A tryptophan sits in a loop between two long helices of this target, the W of the W-x-G motif that gives its family a name. The protein is a WXG100 family type VII secretion target from Streptosporangiaceae, and the sequence used here may be just one domain of it.

Target sequence: MSHSADHMVPNPRHQLMERTLAELRTRVEALEAALDSPHRQFTGQPVWVGPVARRFAEDLSARRARLRQAAHAMIADLEGELRAVPTKVPSTKIPPSRGGW

The design was a 79-residue minibinder with two helices, and at the start it could not be placed on the target with confidence.

Starting sequence: MSKEELEELKEELEEQREAAEEIAELMKKFKKAMEEELEEEEEEEEEEEELEEEIKKWSKRLEEFYKAQEEAHKEWDKL

The two are predicted to dock like this:
Amino acid sequence: MSHSADHMVPNPRHQLMERTLAELRTRVEALEAALDSPHRQFTGQPVWVGPVARRFAEDLSARRARLRQAAHAMIADLEGELRAVPTKVPSTKIPPSRGGW
Amino acid sequence: MSKEELEELKEELEEQREAAEEIAELMKKFKKAMEEELEEEEEEEEEEEELEEEIKKWSKRLEEFYKAQEEAHKEWDKL
Repeated sequence: MSHSADHMVPNPRHQLMERTLAELRTRVEALEAALDSPHRQFTGQPVWVGPVARRFAEDLSARRARLRQAAHAMIADLEGELRAVPTKVPSTKIPPSRGGW
Repeated sequence: MSKEELEELKEELEEQREAAEEIAELMKKFKKAMEEELEEEEEEEEEEEELEEEIKKWSKRLEEFYKAQEEAHKEWDKL
């Protein structure tokens, strides 16, 4: 019986992470576009002025920065994990089913 | 600020919220797929431990993202 006759096949975990990263990048780009327009309105050339508007603009800017940072941290972590996960594994390690993605 | 300008800004902030939710949905699907793989790999303790640590890491990232999204919603409530 040939024990290591199992061939190397694409690693489903690596494939899942690769697909997720590609989609995550696309969605983060959409998030950044959605974040940039109100940020410029309130911090650059505001159409609403006064102390209340200024405080709101400062709060919005701070929360925008945190949301961007969280999104980019997810991208960076996934990129790092992809480098650590093997692209191929022995066929005996393939799960019986692939989950939703 | 005119009523029309305020309404336009609210629409842009809603688009921002929707974009953030699309990311959260993606990562929730990713986490679920990894959890299903964990159930299939119960028989190899080392790989199970590695997968559990990955799931925990992604759960923490998702929680941080939801928290940032909630803080943004507080700004919307001020309008």

A script chose edits to the binder, each time beginning from the best version so far, the working design. Every structure and outcome described here was computed, and none was measured.

Trial 1 changed E to N at position 71 and E to K at position 75, and the result was level with the starting design by the score. Both sit in the binder's second helix. K75 formed a salt bridge with target D59, while N71 found no lasting partner. The charge pair brought no overall gain, and neither edit was kept.

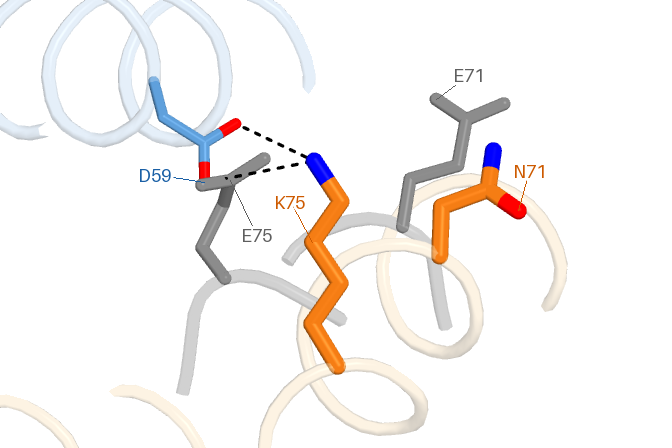
E to N at 71 and E to K at 75 near target D59, with the old binder overlaid on the new pose, old side chains in gray, new ones in orange and target residues in blue. In every panel, a dashed line is a polar contact in that particular model; some don't hold up in repeat predictions, and the text doesn't count them.

Trial 2, L to Y at position 13 with E to W at position 71, underperformed in silico. Each helix received a large aromatic residue, but the placement stayed uncertain, leaving no dependable contacts to explain the decline.

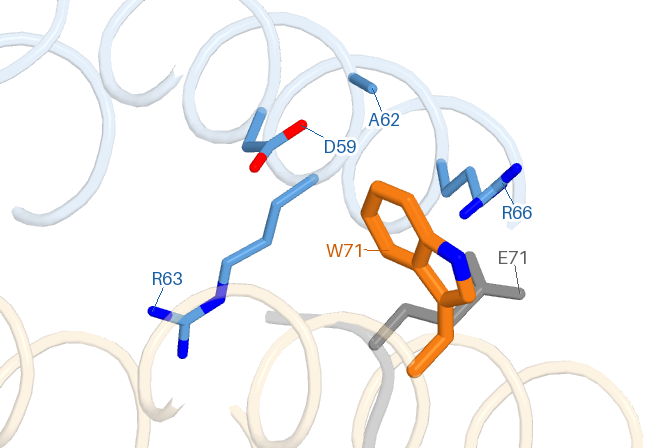
E to W at 71, with target D59, A62, R63 and R66.

In trial 3, L to Q at position 13 was expected to reduce affinity. A polar amide replaced a hydrophobic side chain in the first helix. With neither version docked reliably, the cause remained unclear.

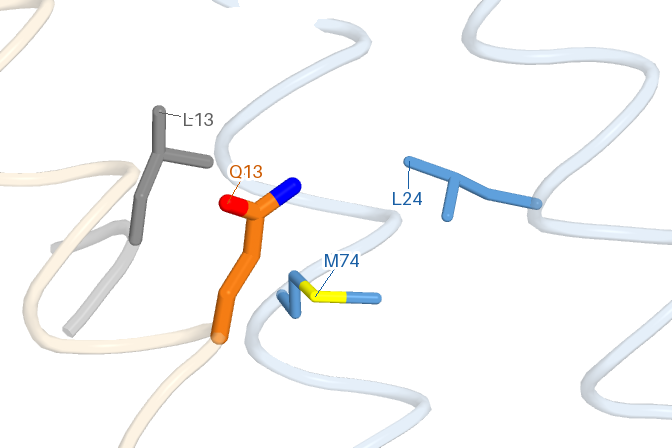
L to Q at 13 with target L24 and M74, the old binder overlaid on the new pose.

Trial 4 changed E to M at position 37 and outperformed the starting design in silico. The complex now had a credible arrangement, with M37, late in the first helix, lying against target P12, R13 and L16. A flexible, nonpolar side chain probably suits the proline ring, the leucine and the arginine's carbon stem better than a carboxylate does. This became the working design.

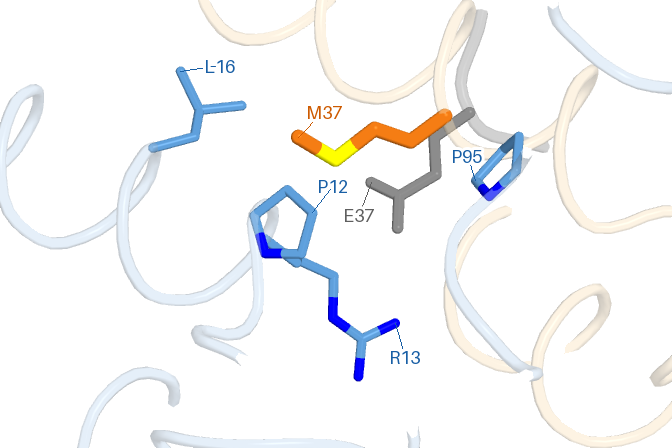
E to M at 37, with target P12, R13, L16 and P95.

With F to L at position 30, trial 5 was expected to be a weaker binder. F30 had rested on target L16, M17 and T20 from the middle of the first helix, and without it the docking became uncertain. Leucine is also hydrophobic, so the ring's size or shape seemed to matter.

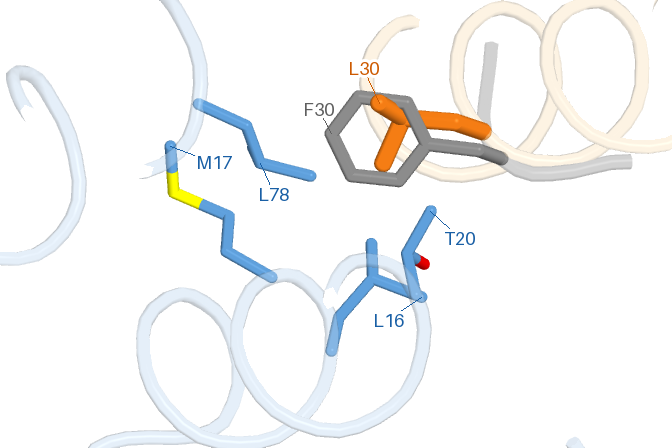
F to L at 30, with target L16, M17, T20 and L78.

Trial 6 combined E to D at position 12 with R to E at position 61, and it was far inferior by the score. Binder E12 had hydrogen-bonded to target S37 and touched P38, while binder R61 had lain against target M74 and formed a salt bridge with D77. No reliable pose survived. A shorter acid at 12 might fall short of the serine, and an acid at 61 might repel D77, but the two effects could not be separated.

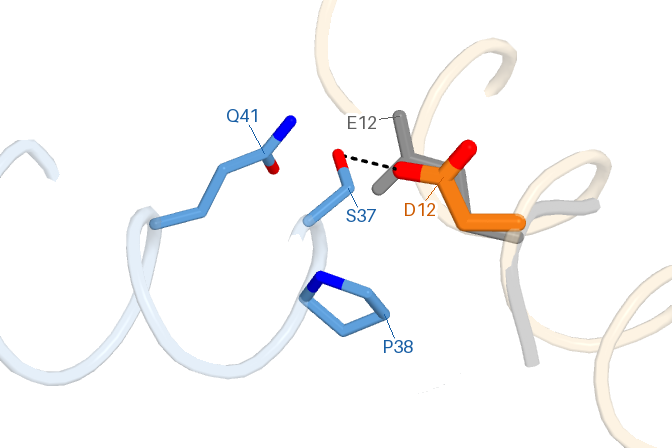
E to D at 12, with target S37, P38 and Q41.

Trial 7 made E to K at position 12, E to K at position 22 and R to I at position 61, which together were expected to reduce affinity sharply. Again the binder had no settled placement. Isoleucine could not pair with target D77, and the edit at 12 removed the acid that had bonded to target S37. Binder E22 had bonded to target R27 through its backbone, and a lysine there may have sat poorly beside that positive charge.

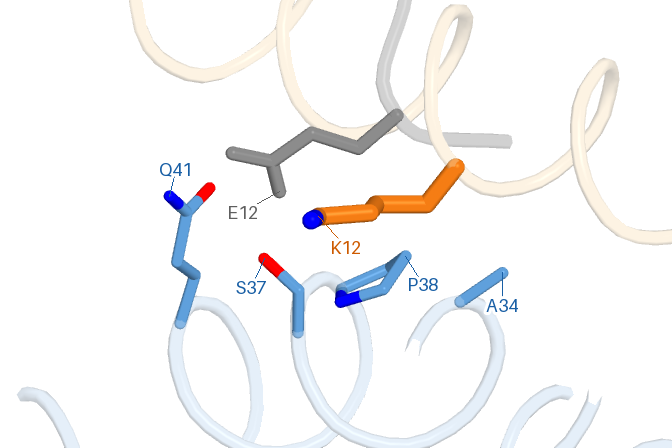
E to K at 12 with target A34, S37, P38 and Q41, the variant overlaid on the earlier design's pose.

Next came trial 8, with L to F at position 13, I to D at position 23 and R to N at position 61. It underperformed badly in silico and could not be docked with confidence. Binder L13 had touched target P38, and I23 had nestled among target R27, V28 and L31. Burying an aspartate in that largely nonpolar patch was a plausible cost, though the charge at 61 had gone too.

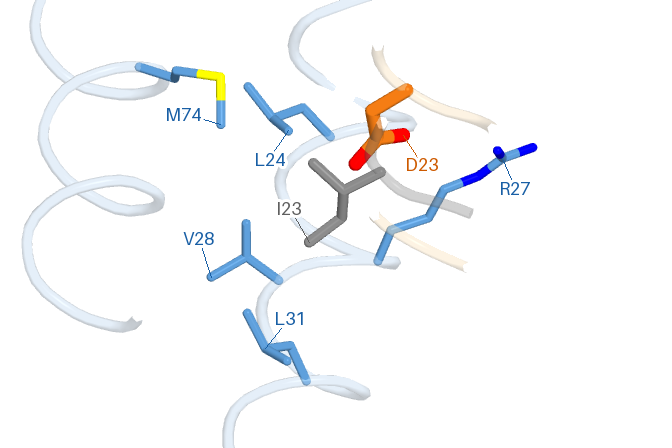
I to D at 23 with target L24, R27, V28, L31 and M74, the variant overlaid on the earlier design's pose.

Trial 9 changed E to K at position 40 and E to F at position 75, and was expected to be a stronger binder. E75 had made a salt bridge with target R63 but also crowded the like-charged D59. F75 lay against both and reached target F56, plausibly trading mixed electrostatics for aromatic packing. K40 did not hold the contact E40 had with target P95, and binder M34 lost touch with target M17. Both edits entered the working design.

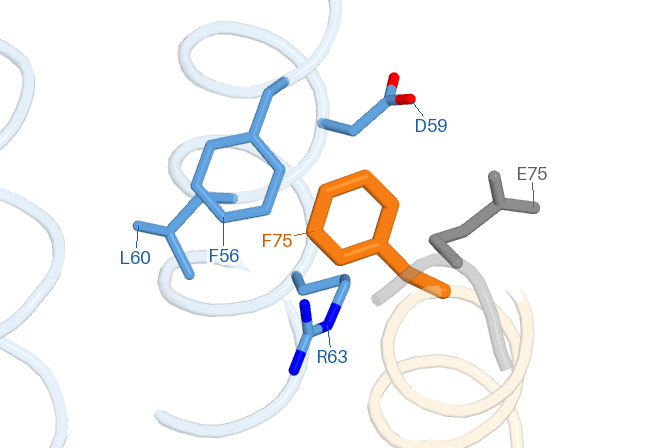
E to F at 75, with target F56, D59, L60 and R63.

In trial 10, A to N at position 33, E to Q at position 54 and E to D at position 71 proved superior by the score. E54, in the second helix, had paired with target R13 while sitting close to the acidic E81. Neutral Q54 gave up the salt bridge and rested against E81, perhaps relieving repulsion. N33 touched target L16 as alanine had, and D71 only grazed target R63 and R66, where E71 had formed a salt bridge with R66. Nearby, binder F30 gained target L78, and binder W58 shifted from target D77 toward M17. All three edits were carried forward.

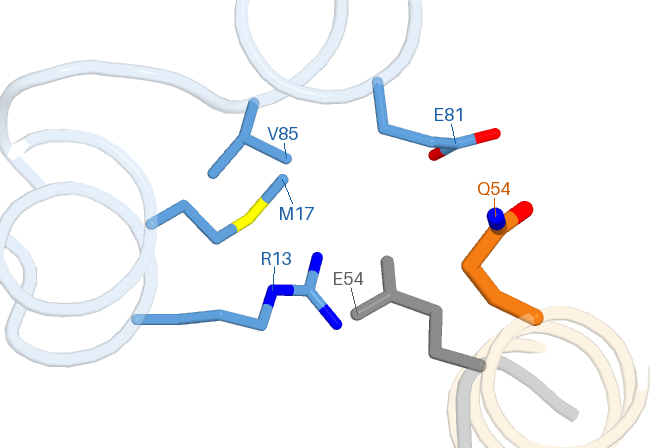
E to Q at 54, with target R13, M17, E81 and V85.

Trial 11 brought F to I at position 30, E to A at position 43 and L to I at position 79, and was expected to be a much weaker binder. Its placement was unreliable. Binder E43, in the connecting loop, had only brushed target K93, and the terminal L79 had leaned on target F56. The removal of F30 from target L16, M17, T20 and L78 was the likeliest cause, given trial 5.

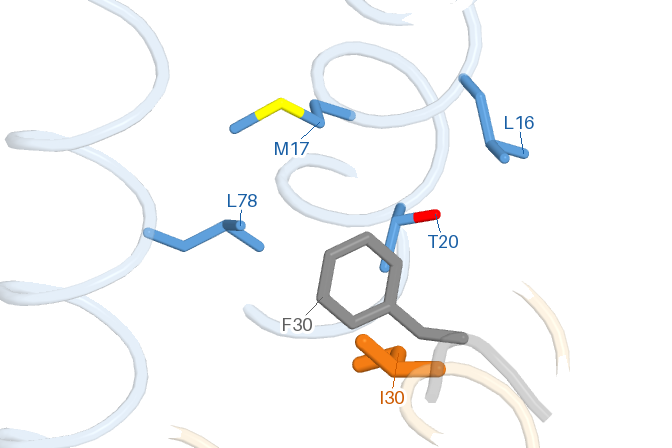
F to I at 30, with target L16, M17, T20 and L78.

For trial 12, the edits were E to S at position 22 and Q to M at position 69, and they were expected to enhance affinity. S22 kept the backbone hydrogen bond to target R27 and added a side-chain bond, suggesting that a short hydroxyl was well placed for this arginine. M69, like the glutamine before it, scarcely reached target L67. The working design took on both.

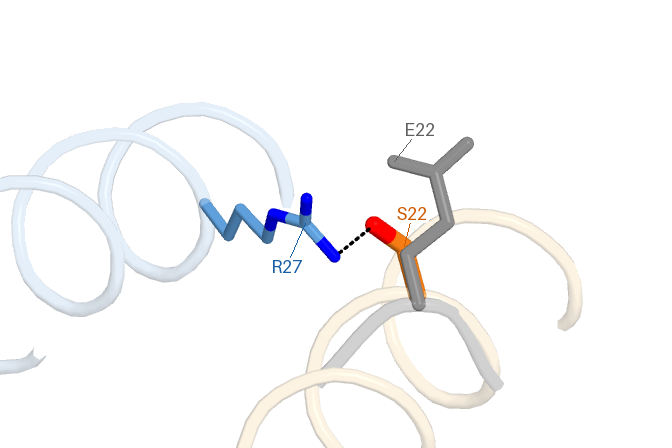
E to S at 22, with target R27.

Trial 13 tested L to R at position 26, E to Y at position 43 and R to P at position 61, and underperformed in silico. R26 retained the leucine's contacts with target E23, L24 and R27, adding a hydrogen bond to T20 and a salt bridge with E23, but it put a positive charge beside R27. Y43 found no stable partner. P61 touched target M74 but lost the D77 salt bridge, and proline tends to disrupt a helix. These costs may have outweighed the new bonds.

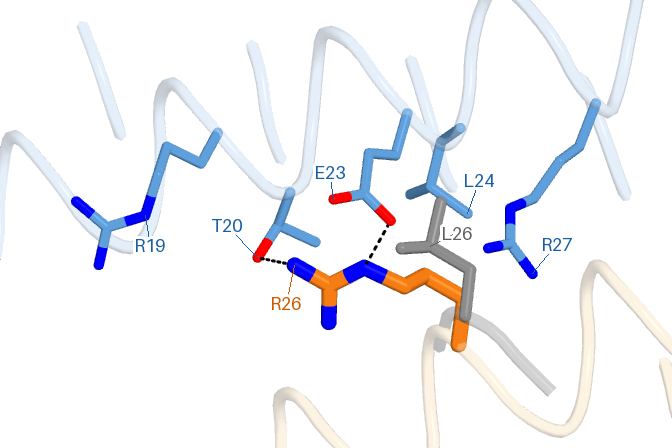
L to R at 26, with target R19, T20, E23, L24 and R27.

Trial 14, Q to R at position 16 with M to Y at position 37, was inferior by the score. Binder Q16 had lain against target A34 and L35 and bonded to the backbone of A34; R16 did the same and bonded to the L35 backbone too. Y37 kept target P12 and R13 but exchanged L16 for P95. The rigid ring may have fitted less well than methionine, although with new contacts appearing elsewhere, the structure gave no clear explanation.

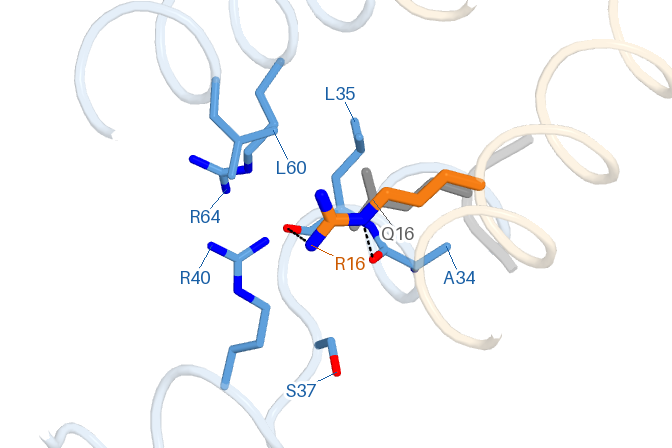
Q to R at 16, with target A34, L35, S37, R40, L60 and R64.

The edits of trial 15 were L to D at position 9, R to K at position 61 and F to L at position 75, and they were expected to reduce affinity. Neither residue at 9 held a consistent contact, though binder M1 came away from target W48. K61 preserved the salt bridge with target D77 but lost arginine's packing against A73 and D77. L75 touched the same target residues as F75, namely F56, D59, L60 and R63. Thinner packing by the smaller side chains was one possible reason.

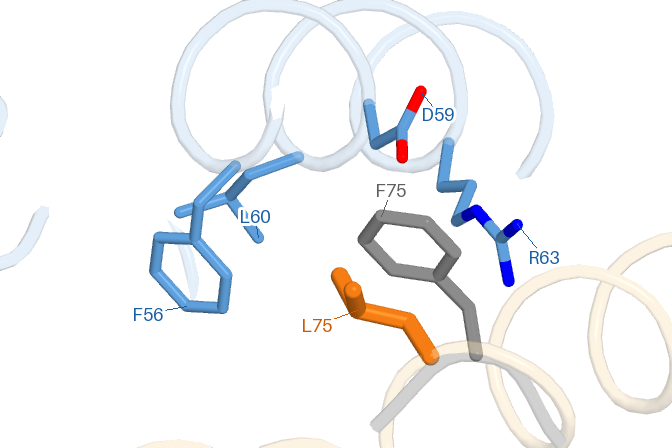
F to L at 75, with target F56, D59, L60 and R63.

Trial 16 paired F to L at position 30 with K to Y at position 57, and fell far below the working design by the score. L30 still reached target L16 and T20, but no longer M17 or L78. Y57 hydrogen-bonded to target D77, where K57 had just skimmed E81, and binder R61 lost its packing against D77. The contacts missing at 30 supported the idea that the ring was needed to span the two target helices.

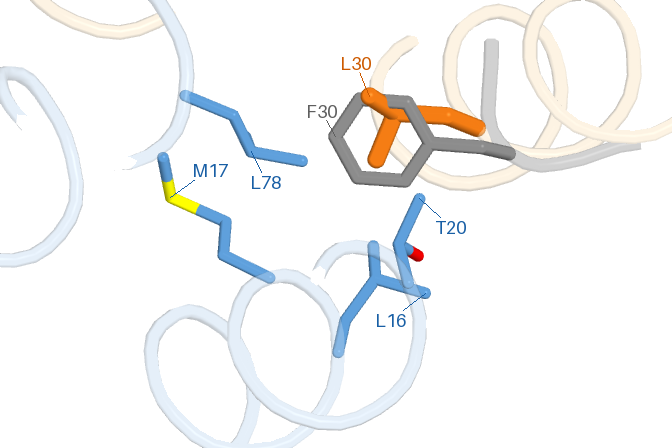
F to L at 30, with target L16, M17, T20 and L78.

Trial 17 changed W to H at position 58 and E to K at position 70, and outperformed the working design in silico. W58 had lain against target M17, L78 and E81. The smaller H58 let go of M17, kept the others and hydrogen-bonded to E81, so a polar ring may suit this border between hydrophobic and acidic surface. Position 70 had no regular partner before or after, while binder E50 gained a salt bridge with target R13. Both edits were kept.

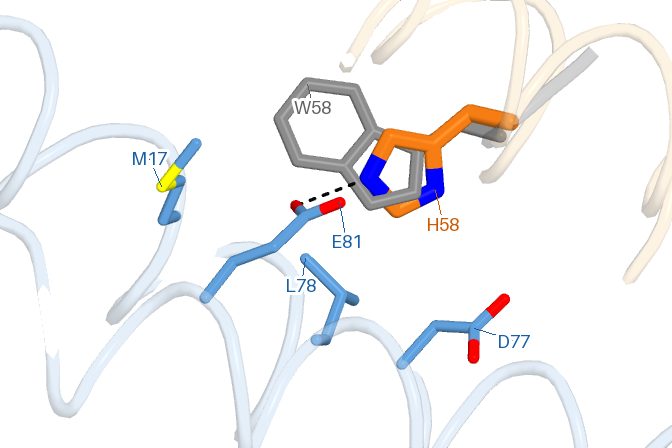
W to H at 58, with target M17, D77, L78 and E81.

In trial 18, K to Y at position 40 was expected to leave affinity about the same. Binder K40, at the end of the first helix, had by then settled against target P95, and tyrosine did likewise. The proline seemed to accept either a ring or a carbon stem, and the lysine stayed.

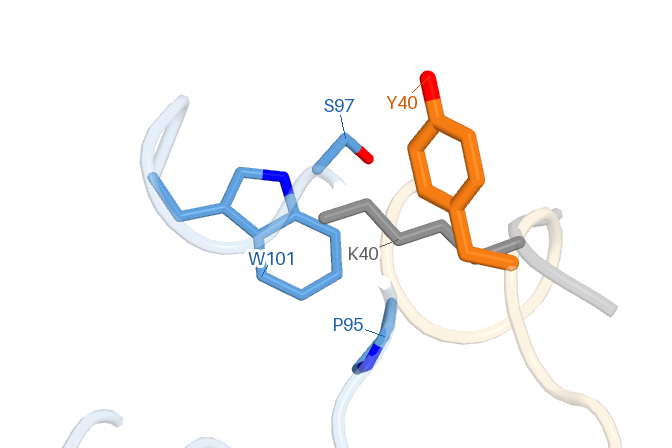
K to Y at 40, with target P95, S97 and W101.

Trial 19 made L to I at position 13, Q to N at position 16 and F to H at position 65, and was expected to be a far weaker binder. The docking lost its certainty. Binder L13 had been only marginally near target L60, but Q16 had bonded to the target's A34 backbone, which a shorter amide might miss. F65 had covered target L67, A70, A71 and M74, a nonpolar patch probably ill suited to histidine.

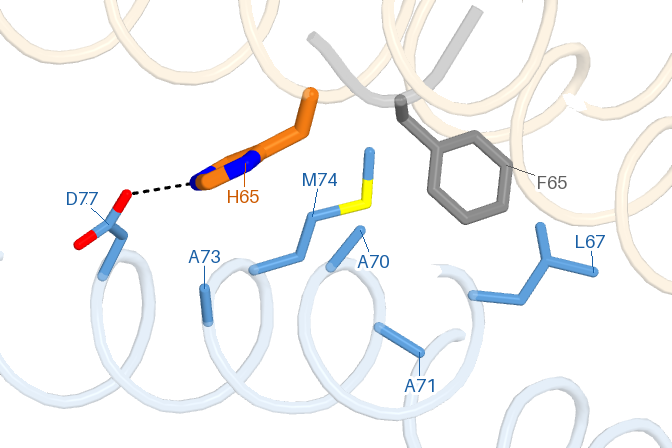
F to H at 65, with target L67, A70, A71, A73, M74 and D77.

The best design overall was the one from trial 17, far superior to the start by the score and with a confidently predicted interface. It carried S22, N33, M37, K40, Q54, H58, M69, K70, D71 and F75, of which only M37 had been introduced alone.

Final sequence: MSKEELEELKEELEEQREAAESIAELMKKFKKNMEEMLEKEEEEEEEEEELEEQIKKHSKRLEEFYKAMKDAHKFWDKL

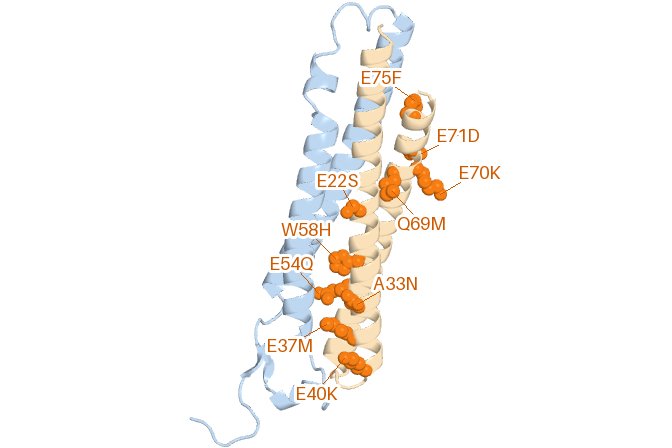
The whole final complex, with the target in pale blue, the binder in pale orange and side chains that differ from the start as orange spheres.

For this target, the predictions favor two helices presenting a line of hydrophobic side chains. The best evidence is for methionine at binder position 37, against target P12, R13 and L16, and phenylalanine at 30, spanning target L16, M17, T20 and L78. Edits made in groups also point to isoleucine at 23 by target V28 and L31, phenylalanine at 65 on the L67 to M74 patch, and phenylalanine at 75 beside target F56.

Around that core, the models favor polar side chains of the right reach: glutamate at 12 for target S37, glutamine at 16 for the A34 backbone, serine at 22 for R27, and arginine at 61 for D77. Near target E81 they favor neutral glutamine at 54 and histidine at 58. They argue against shrinking the ring at 30, putting polar groups on the nonpolar patches, or placing like charges beside target R27, D59, D77 and E81, even when the same side chain makes a salt bridge with a neighbor.